# Stepwise editing of a nanobody against a SIR2-like domain-containing protein

The starting design was a 117-residue nanobody (VHH) modelled against a largely helical surface of its target, a SIR2-like domain-containing protein from Bacillota. All structures, and all changes in binding, were computed predictions rather than measurements.

Target sequence: MRMTQEIWNKIINSEMLLIGIGTQLSVKEDNEKQIDEVYDTLAKLAKGRNCFVITSNTDQKLLDGRISKFLTAAPKVEGQEKQWEAYMNWLSCSLTHELTILELGEGFADPMVMRWPFEKVLSMHQKATLIRVHPMLYQVPADLNGRGIGVKENCIQFVKEIAEQLSHE

Starting nanobody sequence: QVQLQESGGGLVQAGGSLRLSCKASGILLSIVTVTWYRQAPGKERELVALIMRTGQIQTVDSVKGRFTISRDNVQNTVYLEMNNLKPEDTAVYYCNAWDWRTFDFYWGQGTQVTVSS

Here is the predicted structure of the unmutated complex.
């Protein structure tokens, strides 16, 4: 499935944007250039917006300074407790605002950081939309009242589509 | 065992005031996000006000200036002071606590607020 105008509008026009970087975007021996491009694009998407970025990954790629340390959290990396607290406060503030959650390539290897928490957020947050991008595990629970959008696509390819959209701004 | 108990609801005339209380046991309200929600018959539950562990407060536009949320850490209680009540404020009011350490949330049973014209 390609990016639709509806999905792009949810990503670009929300008051608050939460980006979850999943395990399929982990740095490995043969993909570092592609992952660098993903992070560059996500940093451009986040710039000048009320945007927070979290990851379940331990490769420390999120922590390399492209995005402010005050707007990132990698809870499985040691020393990230203050960043996780900042995330929790930011997410609590979102309850009164329109929020888009963009979950990129997270499976069930460690669902405690993003998979299950993002669904719990939608159960309480009436102004939240979840966009879940995964080539296989894109399904969202039916009881999210139509505010969950599953995107069956490779998440690197989906971020390339974001980069293309940003080039037309 | 975590328990949240709302109290202070009742019948009041338009323009009147009520103070709701949410008393907790089994969890410290000073370390979680505490939110008041309301649900009128046939409508979705809606957020009214919240207080974060830092003491920061948010209130929705429809009640801003009329409702005030506060916390008493000694009594482990969060309050919703409701002034200048209107018939459209009629609802069951629920207290919610988000425990971010486990990503669990807890609900009270609710307290009825009825505002007559």
């Amino acid at each position: 499935m390609r990016m639709t105008q509806e999905i792009w509008n949810k990503i670009i026009n929300s008051e608050m944007l939460l980006i979850g970087i999943g395990t399929q975007l982990s740095v490995k021996e043969d993909n570092e250039k592609q992952i660098d491009e993903v992070y560059d694009t996500l940093a451009k998407l986040a710039k000048g917006r009320n945007c927070f970025v979290i990851t379940s990954n331990t490769d420390q790629k999120l922590l390399d300074g492209r995005i402010s340390k005050f707007l990132t959290a990698a809870p499985k990396v040691e020393g990230q407790e203050k960043q996780w607290e900042a995330y929790m406060n930011w997410l609590s503030c979102s309850l009164t605002h329109e929020l888009t959650i963009l979950e990129l390539g997270e499976g069930f290897a460690d669902p405690m950081v993003m998979r299950w928490p993002f669904e719990k957020v939608l159960s309480m947050h009436q102004k939240a939309t979840l966009i879940r991008v995964h080539p296989m595990l894109y399904q969202v629970p039916a009881d999210l009242n139509g505010r969950g959008i599953g995107v069956k696509e490779n998440c690197i390819q989906f971020v390339k589509e974001i980069a293309e959209q940003l080039s037309h701004e | 065992q975590v328990q949240l108990q709302e109290s202070g609801g009742g019948l009041v005339q338009a323009g009147g005031s009520l103070r709701l209380s949410c008393k907790a046991s089994g969890i410290l309200l000073s370390i979680v996000t505490v939110t008041w929600y309301r649900q009128a018959p046939g409508k979705e539950r809606e957020l009214v006000a919240l207080i974060m562990r830092t003491g920061q407060i948010q209130t929705v536009d429809s009640v801003k200036g009329r409702f005030t949320i506060s916390r008493d850490n000694v009594q482990n209680t969060v309050y919703l002071e409701m002034n200048n009540l209107k018939p459209e404020d009629t609802a069951v009011y629920y207290c919610n606590a988000w425990d971010w350490r486990t990503f669990d949330f807890y609900w009270g049973q609710g307290t009825q607020v009825t505002v007559s014209s």

Residues are numbered sequentially along each chain, not by an antibody scheme. CDR1 and CDR2 lay along the target stretch from Glu85 to Thr96. CDR3 covered neighbouring hydrophobic residues, and its Asp104 formed a salt bridge with target Lys120. The framework reached target Leu95, Thr96, Met124 and Gln126. Each variant was built on, and compared with, the running best.

## 1. p.Met52Ile

Met52, in CDR2, packed against target Ser92 and Cys93. With isoleucine there, the modelled interface improved greatly, and the variant became the running best. Ile52 kept Cys93 and exchanged Ser92 for target Asn89. A shorter, branched side chain may settle against this helix with less loss of freedom than flexible methionine.

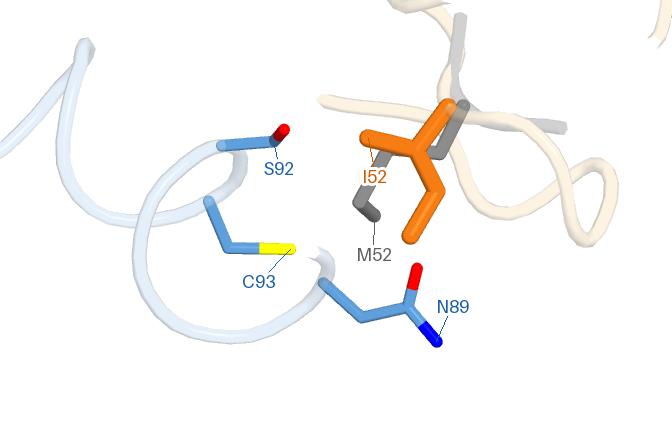
Close-up of p.Met52Ile with target Asn89, Ser92 and Cys93, showing the old side chain in gray, the new one in orange and target residues in blue. Throughout, dashed lines are the polar contacts of just the one model drawn; the discussion ignores those that don't recur across predictions.

## 2. p.Leu50Thr and p.Phe103Ala

Leu50, in CDR2, rested on target Leu95, while Phe103, in CDR3, packed against target Met88, Pro117 and Lys120. The modelled interface deteriorated sharply, and neither edit was kept. Thr50 only grazed Leu95, and Ala103 retained just a backbone hydrogen bond to Lys120. Lost hydrophobic packing probably explains the result, though the share of each edit is unknown.

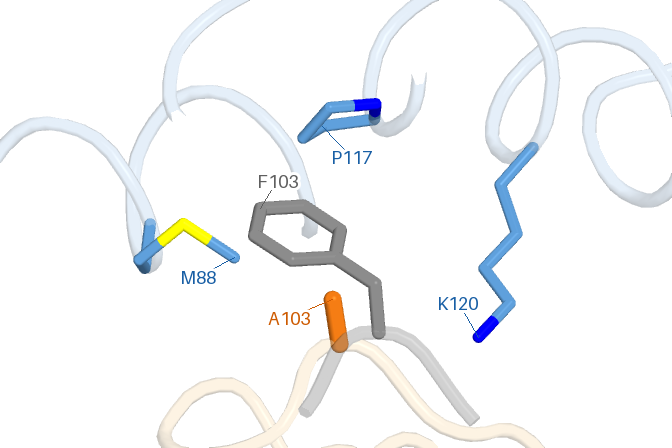
p.Phe103Ala with target Met88, Pro117 and Lys120.

## 3. p.Leu50Arg and p.Arg53Ala

Leu50 touched target Leu95, and Arg53, also in CDR2, formed a salt bridge with target Glu85. The pair was discarded after a large deterioration in the modelled interface. The variant could not be placed reliably, so its contacts were unknown. A bulky charged group beside Leu95 may be unfavourable, but neither edit was isolated.

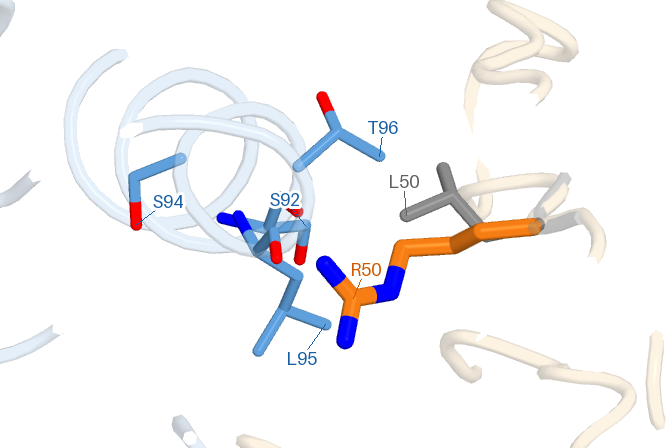
p.Leu50Arg, laid onto the earlier design's pose, with target Ser92, Ser94, Leu95 and Thr96.

## 4. p.Gln56Tyr

Gln56, in CDR2, only brushed target Cys93. Tyrosine left the modelled interface essentially unchanged and was not adopted. Its ring did pack on Cys93, which suggests that extra contact at this peripheral position was worth little.

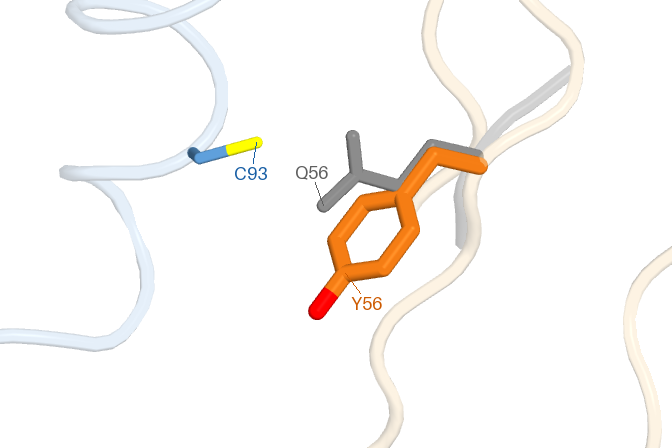
p.Gln56Tyr with target Cys93.

## 5. p.Leu50Ala and p.Gln58Gly

Alongside the contact between Leu50 and target Leu95, CDR2 residue Gln58 packed on target Cys93 and hydrogen-bonded to target Thr96. Truncating both made the modelled interface deteriorate severely, so the running best stood. Ala50 had no consistent contact, Gly58 scarcely reached Thr96, and Ile52 lost Cys93. New framework hydrogen bonds, from Tyr37 to target Met124 and from Leu47 to target Gln126, apparently could not compensate for the weakened hold of CDR2.

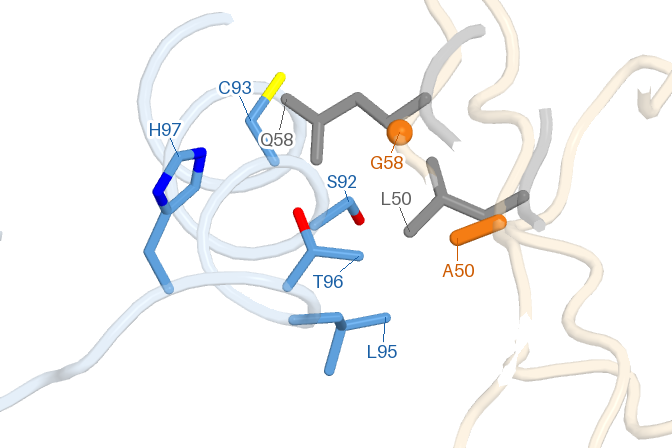
p.Gln58Gly and p.Leu50Ala with target Ser92, Cys93, Leu95, Thr96 and His97.

## 6. p.Phe105Lys

Phe105, in CDR3, lay against target Met124. The modelled interface deteriorated with lysine, which was dropped. Lys105 hydrogen-bonded to target Ser123 but no longer packed on Met124. Framework Trp107 also lost Met124, and Phe103 lost its backbone hydrogen bond to target Lys120. The new polar contact was probably a poor substitute for covering the methionine.

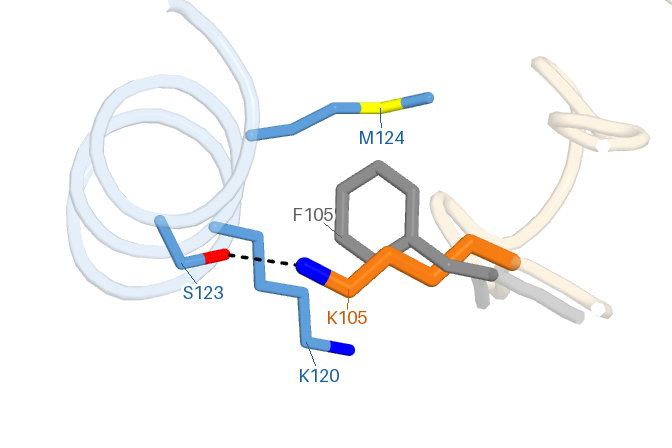
p.Phe105Lys with target Lys120, Ser123 and Met124.

## 7. p.Thr33Ile

Thr33, in CDR1, both packed against and hydrogen-bonded to target Ser92. Isoleucine caused a steep deterioration of the modelled interface and was not retained. It still touched Ser92 but had no hydroxyl for the hydrogen bond. Binder Asn96 gained packing on target Met124, while Ile52 lost target Cys93 and Trp100 lost its packing on Ser92. The small, polar threonine probably helped seat the neighbouring loops.

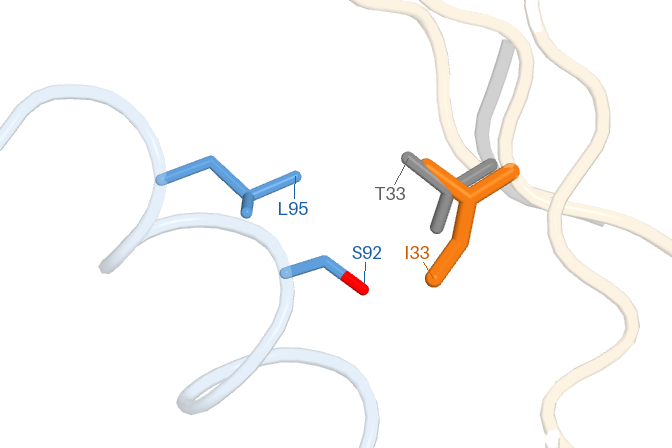
p.Thr33Ile with target Ser92 and Leu95.

## 8. p.Val32Ala and p.Trp100His

Val32, in CDR1, had no stable target contact. Trp100, in CDR3, packed on target Met88, Leu91 and Ser92 and hydrogen-bonded to the serine. The modelled interface improved, and both edits entered the running best.

Ala32 likewise made no lasting contact, while His100 kept Met88 and the hydrogen bond. Binder Trp98 gained packing on Met88, Leu91 and Ser92, although Phe103 lost its backbone bond to target Lys120. The smaller ring may have made room for Trp98, but the gain cannot be assigned to either edit alone.

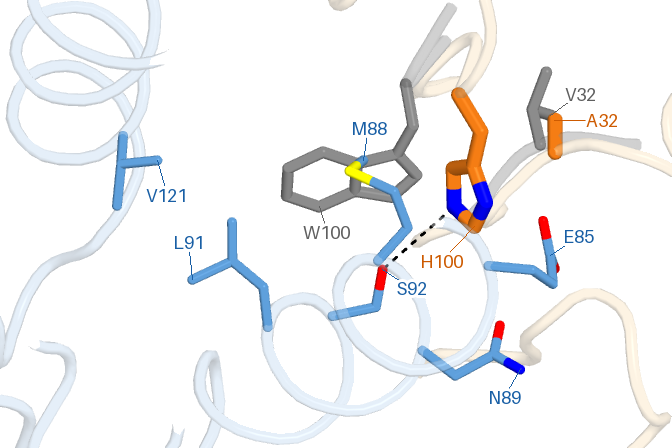
p.Trp100His and p.Val32Ala with target Glu85, Met88, Asn89, Leu91, Ser92 and Val121.

## 9. p.Thr33Phe

Phenylalanine replaced the CDR1 threonine that hydrogen-bonded to target Ser92. A large deterioration of the modelled interface followed, and Thr33 stayed. No dependable binding arrangement emerged. The ring lacks a hydroxyl and was probably too large for a position so close to the helix.

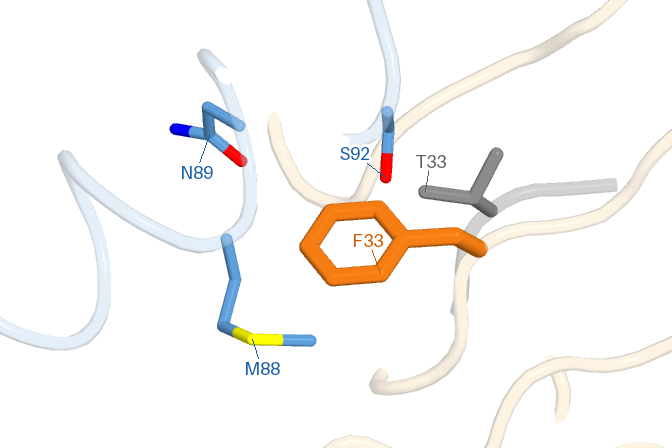
p.Thr33Phe with target Met88, Asn89 and Ser92.

## 10. p.Phe105Tyr

In the running best, Phe105 packed on target Lys120 and Met124. Adding a hydroxyl made the modelled interface deteriorate, and the edit was set aside. Tyr105 kept Met124 and hydrogen-bonded to target Ser123, but it gave up Lys120, and Trp107 lost Met124. New contacts from Thr102 to the target's Lys120 and from Phe103 to its Trp84 did not offset this. As with lysine, reaching Ser123 may have displaced more useful packing.

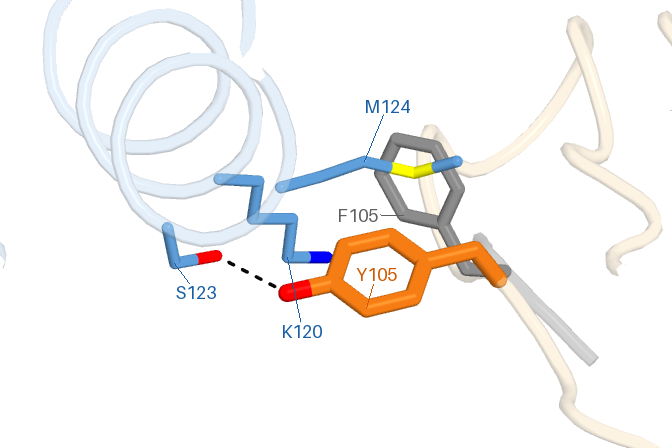
p.Phe105Tyr with target Lys120, Ser123 and Met124.

## 11. p.Leu50Phe

Leu50, which packed on target Leu95, was enlarged to phenylalanine. The modelled interface stayed about level, and leucine was kept. Phe50 spread across target Ser92, Cys93, Leu95 and Thr96, while Gln58 lost its packing on Cys93. The position seemed to accept a larger hydrophobic group, perhaps with gains and losses cancelling.

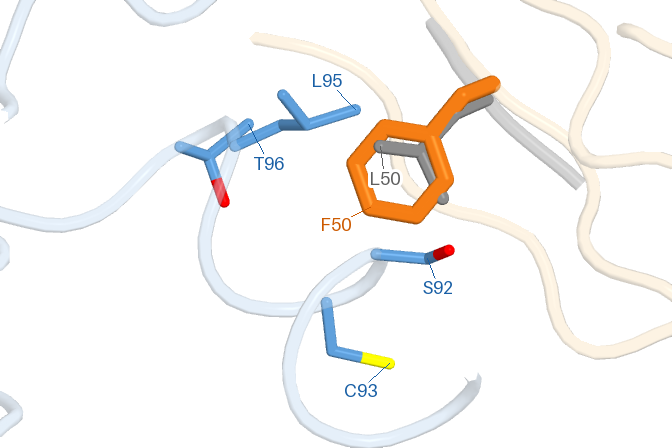
p.Leu50Phe with target Ser92, Cys93, Leu95 and Thr96.

## 12. p.Asn96Gln and p.Phe103Ile

In CDR3, Asn96 lightly touched target Met124, and Phe103 lay among target Met88, Leu91, Pro117, Lys120 and Val121. Together the edits led the modelled interface to deteriorate, and neither was carried forward. Gln96 remained marginal, and Ile103 packed only on Pro117. Isoleucine probably could not span this patch as the ring did, though an effect of Gln96 was not excluded.

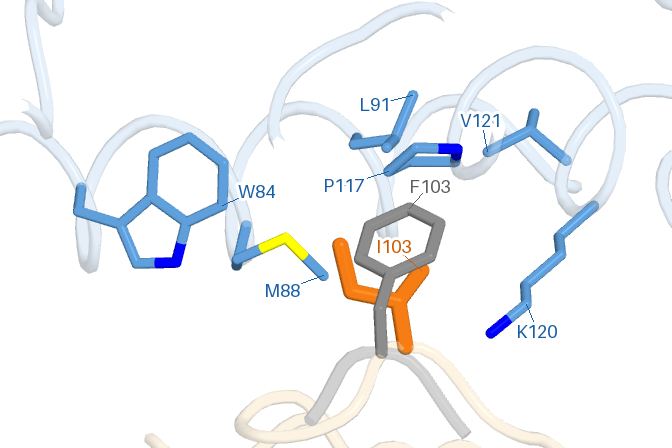
p.Phe103Ile with target Trp84, Met88, Leu91, Pro117, Lys120 and Val121.

## 13. p.His100Lys

His100 packed on target Met88 and hydrogen-bonded to target Ser92. With lysine, the modelled interface deteriorated greatly, so histidine remained. Lys100 kept Met88 and exchanged the Ser92 bond for a salt bridge with target Glu85, while Thr102 gained a backbone bond to target Lys120. The contacts alone do not explain so large a loss, but a ring may fit here better than a flexible charged chain.

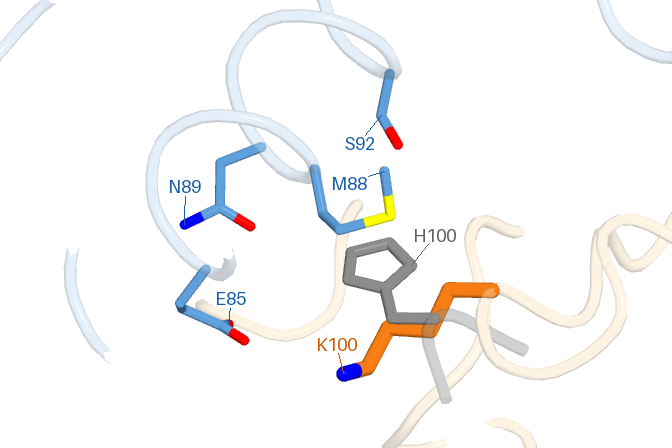
p.His100Lys with target Glu85, Met88, Asn89 and Ser92.

## 14. p.Thr33Arg

Arginine took the place of Thr33, the hydrogen-bonding partner of target Ser92. The modelled interface suffered a severe deterioration, and the edit was abandoned. The variant had no reliable placement. Arginine can donate hydrogen bonds, so the site probably required small size as well as polarity.

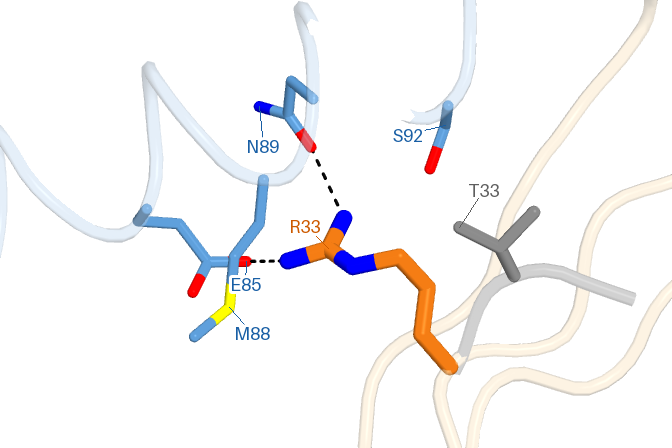
p.Thr33Arg with target Glu85, Met88, Asn89 and Ser92.

## 15. p.Trp98Ala

Trp98, in CDR3, covered target Met88, Leu91, Ser92 and Leu95. On its replacement with alanine, the modelled interface deteriorated heavily, and the running best was unchanged. Ala98 made no persistent contact, probably leaving a gap over the hydrophobic centre of the site.

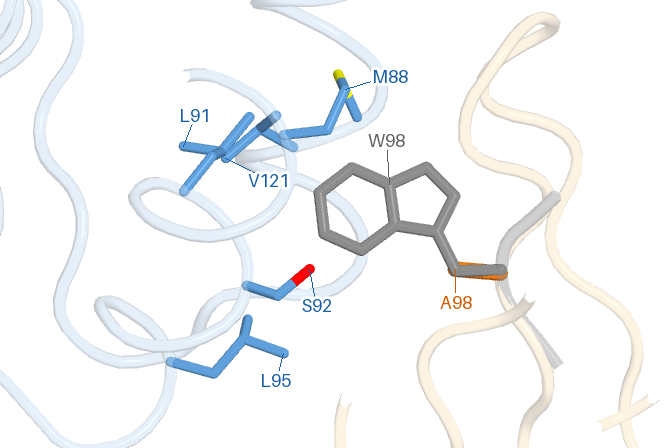
p.Trp98Ala with target Met88, Leu91, Ser92, Leu95 and Val121.

## 16. p.Arg53Thr

Arg53 packed against target Glu85 and formed a salt bridge with it. Threonine improved the modelled interface and joined the running best. Thr53 hydrogen-bonded to Glu85 and target Asn89, engaging the latter through its backbone too. His100 lost its bond to target Ser92 but gained a backbone bond to target Trp84, a hydrogen bond to Glu85 and packing on Asn89. The shorter residue may have allowed a close polar network worth more than the salt bridge.

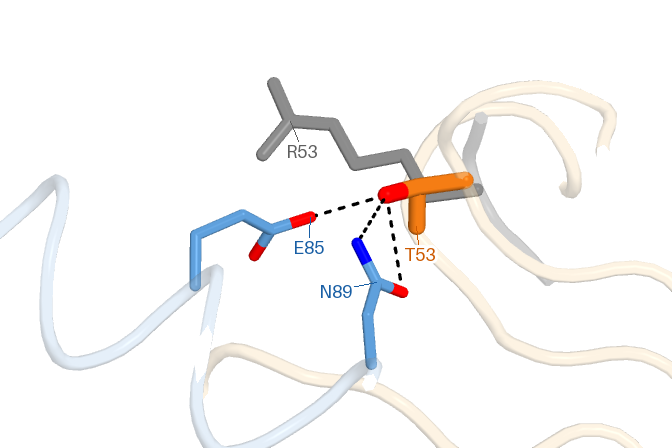
p.Arg53Thr with target Glu85 and Asn89.

## 17. p.Ile52Phe and p.Trp98Leu

Ile52 packed on target Asn89 and Cys93, and Trp98 on target Met88, Leu91, Ser92, Leu95 and Val121. The deterioration in the modelled interface was large, and both edits were left out. Leu98 reached only Met88, and Phe52 shifted from Asn89 to Ser92. Leu50 moved from Leu95 to Ser92, Gln58 lost Cys93, and Thr53 lost its backbone bond to Asn89, although Phe103 regained one to target Lys120. Removing tryptophan plausibly contributed, as in variant 15, but Phe52 may also have disturbed CDR2.

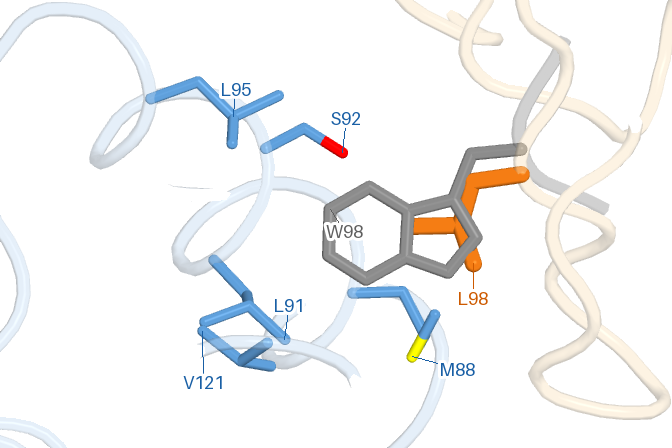
p.Trp98Leu with target Met88, Leu91, Ser92, Leu95 and Val121.

## The final design and what the target favours

Variant 16 was the overall best, carrying p.Val32Ala, p.Met52Ile, p.Arg53Thr and p.Trp100His. Its modelled interface was confidently predicted and greatly improved over the start.

Final nanobody sequence: QVQLQESGGGLVQAGGSLRLSCKASGILLSIATVTWYRQAPGKERELVALIITTGQIQTVDSVKGRFTISRDNVQNTVYLEMNNLKPEDTAVYYCNAWDHRTFDFYWGQGTQVTVSS

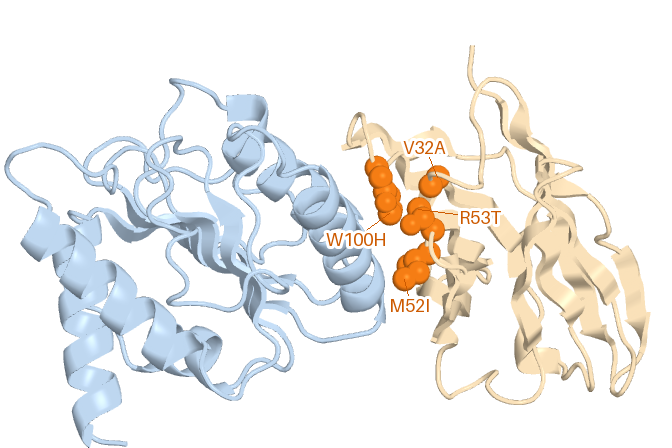
The whole final complex, with the target in pale blue, the binder in pale orange and side chains that differ from the start as orange spheres.

The predictions favoured large aromatic side chains over the target's hydrophobic surface: binder Trp98 over Met88, Leu91 and Leu95, Phe103 towards Pro117 and Val121, and Phe105 on Met124. Along the target helix, they favoured compact residues: binder Thr33 at Ser92, Ile52 at Asn89 and Cys93, and Thr53 with His100 around Glu85 and Asn89. Binder position 50 accepted leucine or phenylalanine against target Leu95. The Gln58 and Asp104 contacts with target Thr96 and Lys120 persisted but were not tested alone.

The predictions disfavoured bulkier or nonpolar replacements for Thr33, smaller side chains at binder positions 98 and 103 (the latter tested only in combination), lysine at 100, and polar groups at 105. An added contact or salt bridge was not in itself enough to improve predicted binding.